# What does a Bacillaceae DUF2268 protein ask of a small binder?

The target is a DUF2268 domain-containing protein from Bacillaceae, possibly shown here as a single domain. Its partner is a 94-residue minibinder. Everything said here about structure or binding comes from computed models; nobody has measured any of it.

Target sequence: MGLSIRNLKKGLEIKINKCVALLGEEYTSLNYTIYFYDNREKLLKEQNNKPDMKAEQYTQILNGQTETAGVTIGEKGRIKIFLFLFGDINRDPNEIISLIGNLYHEIRHAWQNENKLFQNEEEISTIDGNLESYLKLPSEKDAYRFQEEQMQKHGERALEIFGFNLKFEYQLKPEIREAIYS

Starting design: RRELIFENSYASQLHRALKRLEGAREYPPENAEELKRIVRSVIRRAPPEYRSLVDRLDEIEDLDELKAHVAEIAARLYEAGERALAEALRELLN

Folding the sequences together gives this model.
């Protein structure tokens, strides 16, 4: 089977699939489904009908308490990307780079889970006050390092797929880099 | 010439802060601790010179006092030229 995408309009789905393909078959062959949430109503409906996260996690994402814009649920083979937390990806290259970087981060978690890496770690939400502990998790250090490496490798191609011909140097936020490379 | 693009651009951080405040307005915090988390998350995305504005949030346990303090933070952001953040914070306070 392989990595599949749901809840995206056809044009954006094609671009996202092209960006994911840059990672290679090791990642595109993962047995995961990526769900995009382009509005908060979709997430609230999921909470009310068939939740797969803790109730407090839904609330924290809905009302802006979390730092991250995605989550990987290994036991369900699911990745979620909260597109409603991003700015205009049709006009702002920074938002595209952020979206694809976050997507690569979550795909690395899927890869970690399929390869049985970093099992039995404590789950830590990205609410304020937890971020330092979250960034010290070996699984998160690995995923952030992967994100930076792949975005440095593929970020210009990802922008080109979205119609932007820009040269740039990719870096994670300074506070994240300090936590994961120290 | 190269345009430097990375996660830390001010425009992107501003948009993400505003998107989070939009969520907080539609799904209001139910208690003081939730409001503190939202405000800290927003200020973390503002320029570093504003990060000390949240230093006293932990000293306040009463929700009404907290809302008054957040209004002061919004006023200081407005005076500093961060109009969009200031207005969004004010709207959160009802």
């Amino acid at each position: 089977m392989g990595l599949s995408i749901r809840n995206l309009k056809k044009g954006l789905e094609i671009k996202i699939n092209k960006c994911v393909a840059l990672l290679g078959e090791e990642y595109t062959s993962l047995n995961y489904t990526i769900y995009f949430y382009d509005n908060r109503e979709k997430l609230l409906k999921e909470q009310n009908n068939k939740p797969d996260m803790k109730a407090e996690q839904y609330t924290q994402i809905l009302n802006g308490q979390t730092e991250t814009a995605g989550v990987t649920i290994g036991e369900k083979g699911r990745i979620k990307i909260f597109l409603f937390l991003f700015g205009d990806i049709n006009r702002d290259p920074n938002e595209i780079i952020s979206l694809i970087g976050n997507l690569y981060h979550e795909i690395r978690h899927a890869w970690q889970n399929e390869n049985k890496l970093f099992q039995n770690e404590e789950e830590i939400s990205t609410i304020d006050g937890n971020l330092e502990s979250y960034l010290k998790l070996p699984s998160e250090k690995d995923a952030y390092r992967f994100q930076e490496e792949q975005m440095q490798k593929h970020g210009e191609r990802a922008l080109e797929i979205f119609g932007f011909n820009l040269k740039f140097e990719y870096q994670l936020k300074p506070e994240i880099r300090e936590a994961i490379y120290s | 010439r190269r345009e430097l693009i990375f996660e830390n651009s001010y425009a992107s951080q501003l948009h993400r802060a505003l998107k989070r405040l939009e969520g907080a307005r539609e799904y209001p915090p139910e208690n003081a601790e939730e409001l503190k988390r939202i405000v800290r998350s927003v200020i973390r995305r503002a320029p570093p010179e504003y990060r000390s504005l949240v230093d006293r949030l932990d000293e306040i346990e009463d929700l009404d006092e907290l809302k008054a303090h957040v209004a002061e933070i919004a006023a200081r952001l407005y005076e500093a030229g961060e109009r969009a953040l200031a207005e969004a914070l004010r709207e959160l306070l009802n």

How does the starting design sit? Its helix 1 lies along the target with Ser12 and Arg16 near the target's Glu95, and Arg20 near Gly64 to Glu67. In the loop after that helix, the binder's Tyr27 rests on the target's Arg40, Leu44 and Leu62. Helix 2 brings Arg37, Arg40, Ser41 and Arg44 towards Gln65, Glu67 and Asp128, with Arg45 also on Glu67. Strand 1 runs beside Lys167 to Glu169. The face is rich in arginines meeting target acids.

Each mutant below is built on the template, the best design so far. Edits are written in short form: L63I, for instance, turns the binder's leucine 63 into isoleucine.

## F6E, N8H and E30P

What if the loop after strand 1 takes F6E and N8H, while the loop before helix 2 takes E30P? Predicted binding is sharply reduced, and the template stays. Phe6 only grazes the target's Asn94 and Glu169, Asn8 grazes Pro174, and Glu30 has no steady target contact. The mutant has no reliable modelled placement. Such light contacts don't explain so large a loss, and the trio doesn't show which edit matters.

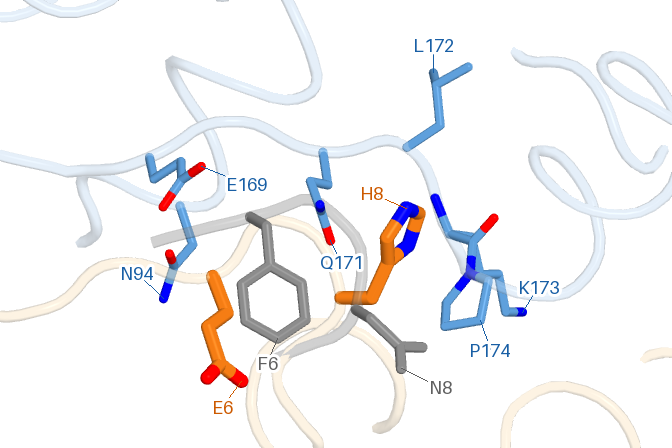
Close-up of F6E and N8H near the target's Asn94, Glu169 and Lys173, with the old side chains gray, the new ones orange and the target's residues blue. These views use one predicted model apiece and draw its polar contacts as dashes; the text goes by what most predictions agree on, which may be fewer bonds.

## L63I

Does reshaping a greasy side chain on helix 4 matter? With L63I, predicted binding is essentially unchanged, so the template is kept. Neither Leu63 nor Ile63 has a steady target contact. The likely reason is simple: one hydrophobic residue replaces another of the same size, away from the interface.

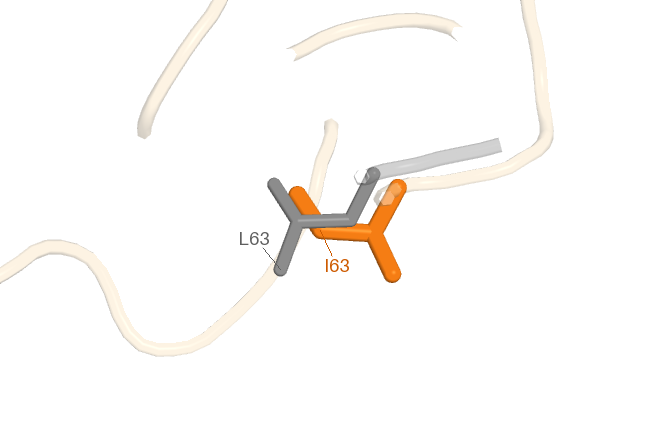
Close-up of L63I, with no target residue close enough to be drawn.

## R40H

Can histidine stand in for the binder's Arg40, on helix 2? Predicted binding is sharply reduced, and the template keeps its arginine. Arg40 lies against the target's Asp128 and forms a salt bridge with it; His40 has no steady contact. Elsewhere, the binder's Arg20 loses its hydrogen bond to the backbone of Glu67. Histidine is shorter and mostly uncharged at neutral pH, which probably makes it a poor partner for this acid.

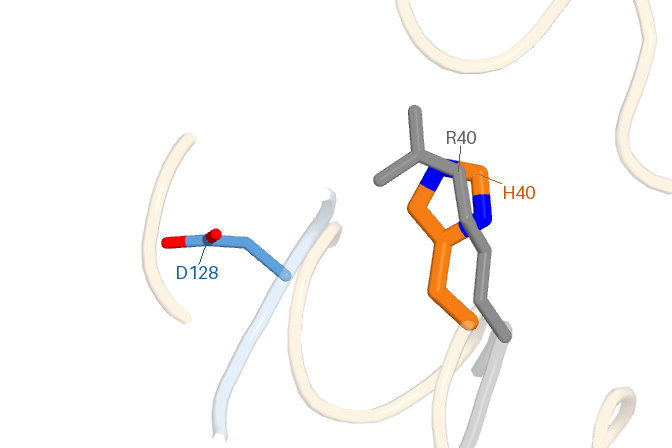
Close-up of R40H beside the target's Asp128.

## R2Y, R20I and G23Q

What happens when strand 1 takes R2Y and helix 1 takes both R20I and G23Q? Predicted binding falls steeply; the template is unaltered. Arg2 rests on the target's Lys167 and Phe168. Arg20 lies on Gly64 and Leu85 and hydrogen-bonds to the backbone of Thr66 and Glu67, while Gly23 lightly meets Arg40, Leu62 and Asn63. None of this survives in a trustworthy pose. Isoleucine's side chain cannot make hydrogen bonds, which may contribute, but the three edits are not separated.

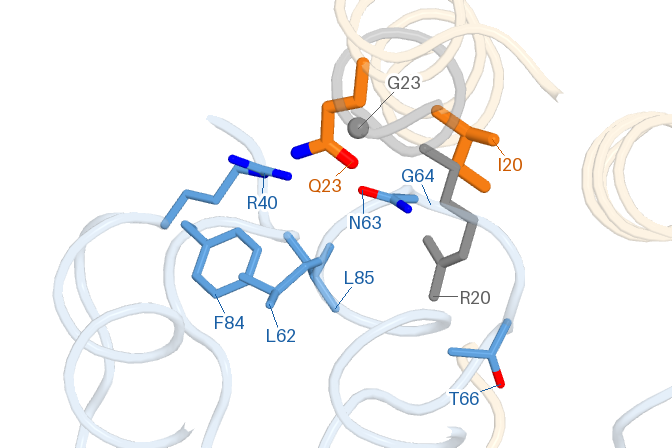
Close-up of R20I and G23Q near the target's Leu62, Asn63, Gly64 and Leu85.

## S12R, A24L and E34H

Is there room for larger side chains on helix 1, at S12R and A24L, with E34H added on helix 2? Predicted binding is again sharply reduced, leaving the template in place. Ser12 hydrogen-bonds with the target's Glu95, Ala24 lies lightly against Asn63, and Glu34 packs against Gln65. The model gives no dependable position for the replacements. Crowding by the bulkier Arg12 and Leu24 is a possible cause, though no edit is tested alone.

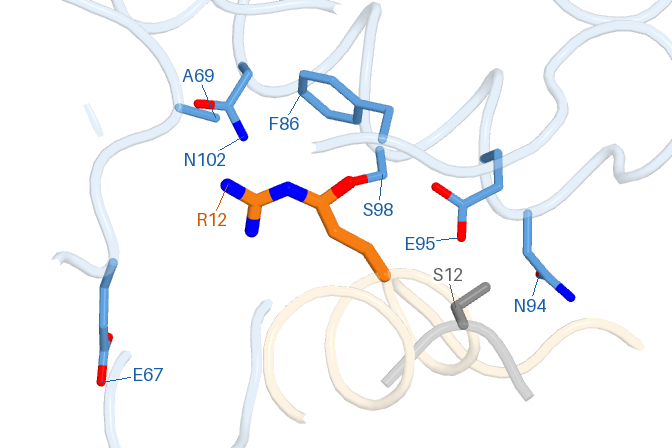
Close-up of S12R near the target's Phe86, Asn94, Glu95 and Ser98.

## R37E

What if a positive charge on helix 2 becomes negative, through R37E alone? The computed outcome is a large drop in binding, and Arg37 remains in the template. That arginine hydrogen-bonds with the target's Gln65 and also packs against it and Ile127. With Glu37, the modelled complex loses its definite arrangement. Charge offers a likely reason: the target's acidic Asp128 is nearby and would repel another acid.

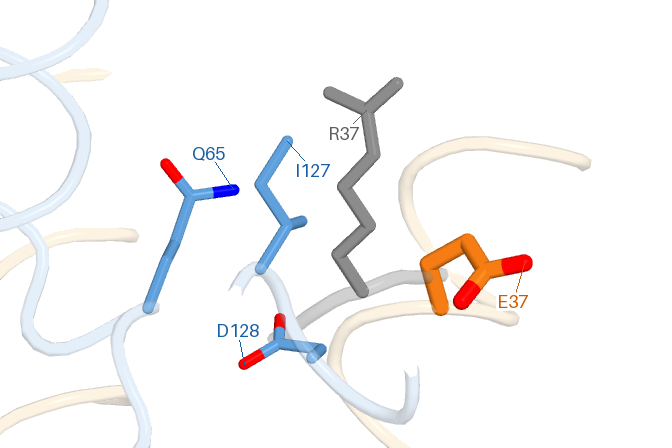
Close-up of R37E near the target's Gln65, Ile127 and Asp128.

## L4Y, S9A and E34N

Can strand 1 carry L4Y while the following loop takes S9A and helix 2 takes E34N? Predicted binding is much reduced, and the template stands. Leu4 packs against the target's Glu169, Ser9 slightly touches Asn94, and Glu34 lies on Gln65. No well-defined pose emerges for the mutant. These modest contacts don't account for the size of the loss, nor do they single out an edit.

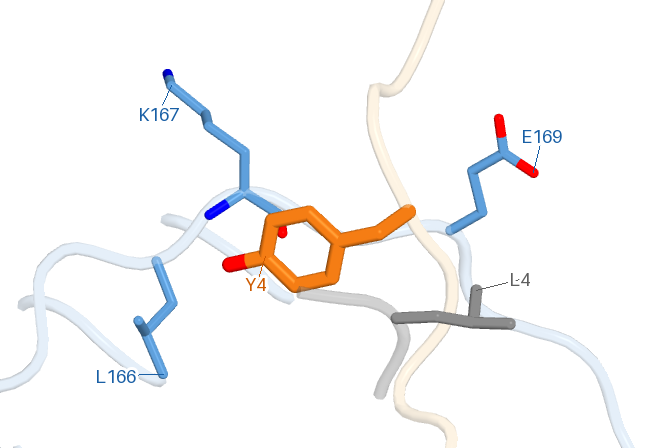
Close-up of L4Y near the target's Leu166, Lys167 and Glu169, with the mutant laid onto the earlier design's pose.

## S12A, K19P and R37K

How do S12A and K19P on helix 1 fare together with R37K on helix 2? The prediction is far weaker binding, so the template is retained. Ser12's hydrogen bond with the target's Glu95 is at stake, as are Lys19's packing on Leu85 and its backbone hydrogen bond to Arg40. Arg37 meets Gln65 and Ile127. The mutant's placement is uncertain throughout. Proline commonly disrupts helices, making K19P a plausible contributor, but not a proven one.

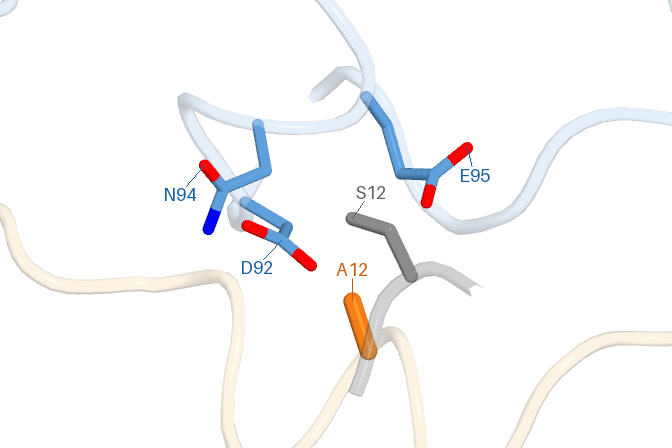
Close-up of S12A near the target's Asp92, Asn94 and Glu95, with the mutant laid onto the earlier design's pose.

## G23A, S52D and R76E

What do G23A on helix 1, S52D on helix 3 and R76E on helix 4 do together? Predicted binding is greatly reduced, and the template persists. Only Gly23 is near the target, lightly touching Arg40, Leu62 and Asn63; Ser52 and Arg76 have no steady target contact. The model cannot place the mutant securely. The contacts don't tell us whether the glycine or the two distant charge changes are responsible.

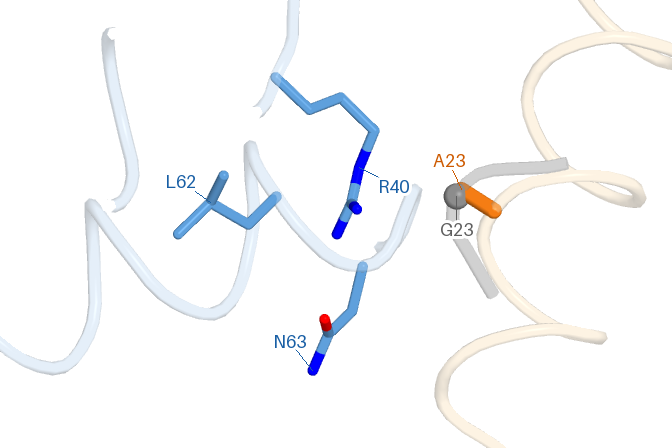
Close-up of G23A near the target's Arg40, Leu62 and Asn63.

## R2F, G23S and R45N

What if R2F on strand 1 joins G23S on helix 1 and R45N on helix 2? Predicted binding drops substantially, without displacing the template. Arg2 packs on the target's Lys167 and Phe168, Gly23 lies close to Leu62 and Asn63, and Arg45 pairs with Glu67 through a salt bridge and a hydrogen bond to its backbone. The mutant's pose is unreliable. Asparagine has no charge to offer Glu67, a likely handicap, though the other edits may share the blame.

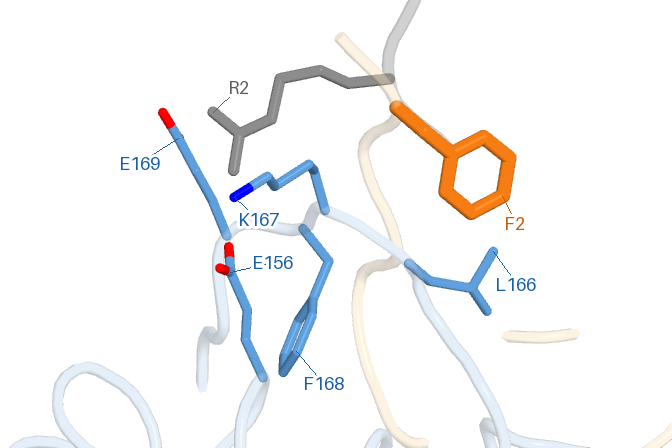
Close-up of R2F near the target's Leu166, Lys167, Phe168 and Glu169.

## Y27Q

Can a polar side chain replace Tyr27 in the loop between helices 1 and 2? With Y27Q, predicted binding is sharply reduced, and the template keeps tyrosine. Tyr27 packs against the target's Arg40, Leu44 and Leu62; Gln27 brings no settled pose. Glutamine is polar and lacks an aromatic ring, so it is probably a poor match for the two leucines.

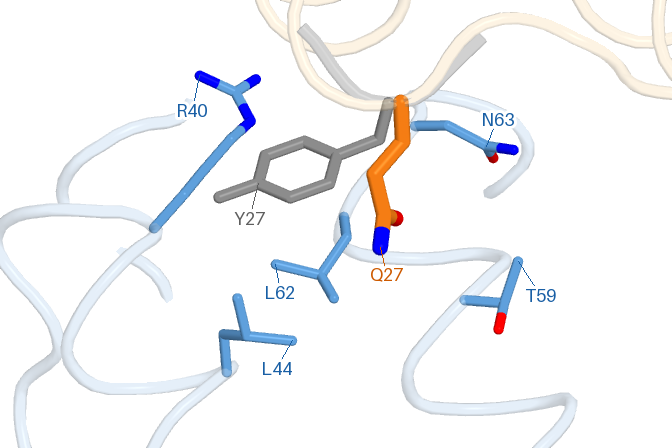
Close-up of Y27Q near the target's Arg40, Leu44, Leu62 and Asn63, with the mutant laid onto the earlier design's pose.

## N8H, A46L and L93A

What if N8H, in the loop after strand 1, is combined with A46L, in the loop after helix 2, and L93A, at the end of helix 4? Predicted binding is improved, and all three edits enter the template. His8 now packs on the target's Lys173, where Asn8 merely brushed Pro174. Positions 46 and 93 have no steady target contact before or after. On helix 2, Arg37 gains a salt bridge with Asp128 as Arg40 loses its own, and Ser41 gains a hydrogen bond to Gly64's backbone. Asp128 thus keeps a positive partner, which may help, but the gain belongs to the trio.

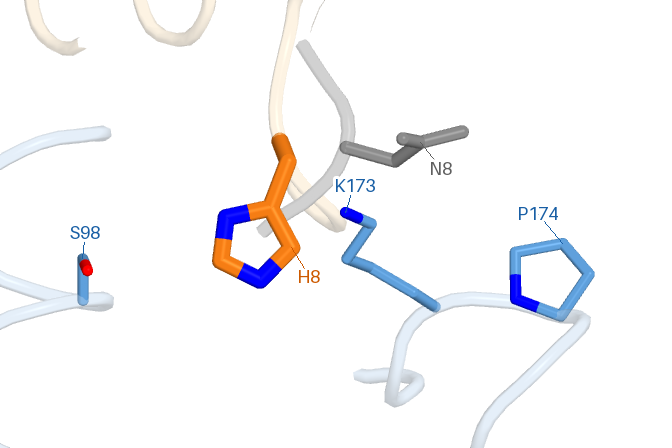
Close-up of N8H near the target's Ser98, Lys173 and Pro174.

## Y27L

Does position 27 need its ring, or would leucine do? In the updated template, Y27L gives improved predicted binding and is carried forward. Tyr27 packs on the target's Arg40, Leu44, Leu62 and Asn63, with a backbone hydrogen bond to Asn63; Leu27 keeps only Leu62. Arg20 also loses contacts with Glu67 and Leu85. In return, Glu3 and Ile5 on strand 1 gain backbone pairing with Glu169, and Ile5 with Gln171. Leucine stays hydrophobic against Leu62, and the new strand pairing may outweigh the losses.

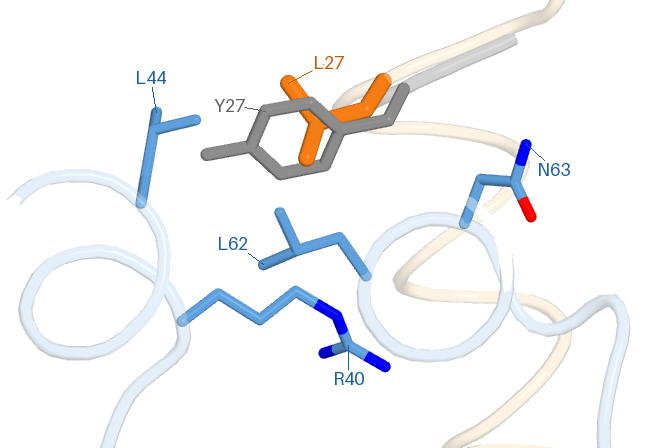
Close-up of Y27L near the target's Arg40, Leu44, Leu62 and Asn63.

## E30P

What does E30P do by itself, in the loop before helix 2? Predicted binding is sharply reduced, and the template keeps Glu30. This residue has no steady target contact, yet with proline the modelled pose is no longer dependable. Interface contacts cannot explain that. Proline restricts the backbone, so the edit may disturb the binder's own shape.

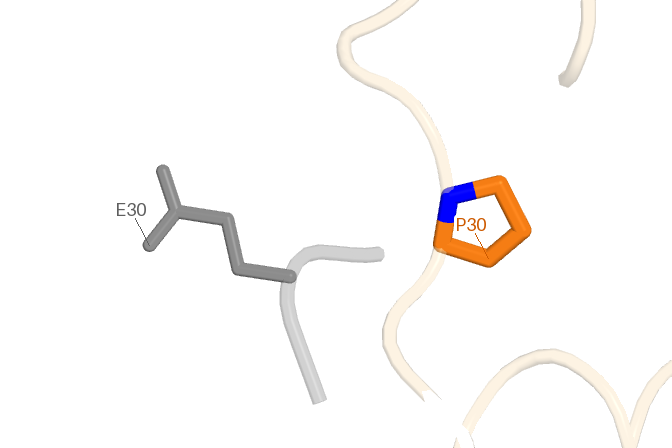
Close-up of E30P, with the mutant laid onto the earlier design's pose and no target residue close enough to be drawn.

## F6E, L27Y and A74E

What if F6E returns, L27Y restores the loop tyrosine, and A74E adds an acid on helix 4? Predicted binding is improved, and the template takes all three. Phe6 packs on the target's Gln171, Lys173 and Pro174; Glu6 has no steady contact. Tyr27 rests on Arg40 and Leu62 and hydrogen-bonds with Glu41, whereas Leu27 had only Leu62. Position 74 never meets the target steadily. Ile5 and Glu7 lose backbone pairing on the strand side. Tyrosine's hydroxyl allows a bond that leucine cannot make, a possible benefit, but the edits are not separated.

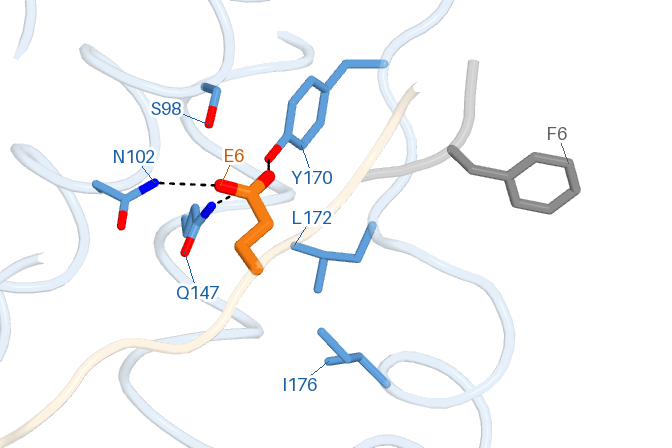
Close-up of F6E near the target's Ser98, Tyr170, Leu172 and Ile176, with the old binder laid onto the new pose.

## L4V, E7A and R37K

Can strand 1 take L4V, the next loop E7A and helix 2 R37K? Predicted binding is about the same, so the template is not replaced. Leu4 has no steady contact in this template, and Val4 only skims the target's Lys167 to Glu169. Glu7's faint touch on Lys173 gives way to Ala7 packing on Tyr170, and Arg2 gains packing on Lys167. Position 37 has no steady contact with either residue. Since the replaced side chains contribute little here, a small effect is unsurprising.

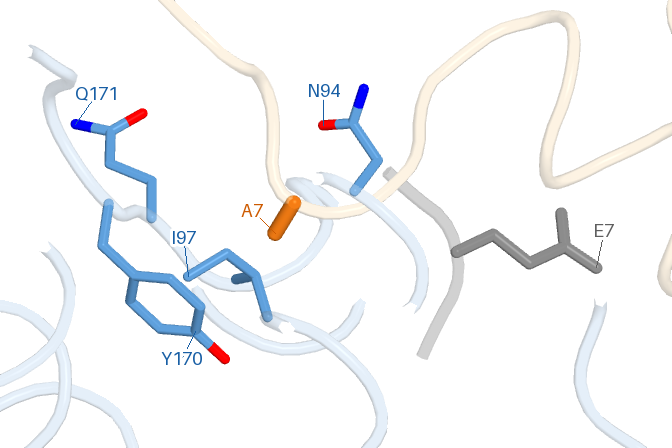
Close-up of E7A near the target's Asn94, Ile97, Tyr170 and Gln171, with the old binder laid onto the new pose.

## Which design comes out ahead?

The best design carries F6E, N8H, A46L, A74E and L93A, with Tyr27 back in place. Its predicted binding is far better than the starting design's, and its modelled interface is confident.

Final design: RRELIEEHSYASQLHRALKRLEGAREYPPENAEELKRIVRSVIRRLPPEYRSLVDRLDEIEDLDELKAHVAEIEARLYEAGERALAEALRELAN

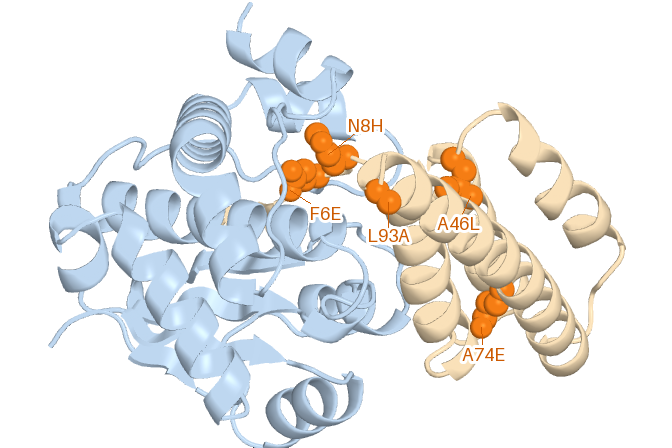
The whole final complex, with the target pale blue, the binder pale orange, and the side chains that differ from the start shown as orange spheres.

## What does this target want from a binder?

The predictions favor a helix 1 that offers hydrogen bonds and positive charge. In the final model, Ser12 and Arg16 meet the target's Glu95, Lys19 packs on Leu85, and Arg20 pairs with Glu67. Both replacements of Ser12 and the one of Arg20 accompany large losses, but always in company. Gly23 is best left small: alanine, serine and glutamine all appear in failing trios, so the caution is reasonable but unproven.

Position 27 favors a hydrophobic or aromatic side chain. Glutamine alone is predicted to be harmful, leucine alone helps in one template, and tyrosine returns within an improved trio.

Helix 2 should face the target's acids with positive charge. Arg45 pairs with Glu67 in the final model, and R40H alone is costly in the starting design. At position 37, avoid an acid; lysine appears in one failing trio and one neutral one, so it may be tolerated.

Proline deserves the most care. E30P fails alone and in company, despite no steady target contact, and K19P belongs to a failing trio. Position 6 seems not to need its phenylalanine, since glutamate there is part of an improved trio. Along strand 1, replacing Arg2 with an aromatic residue accompanies losses in both trios, so keeping it is the safer choice.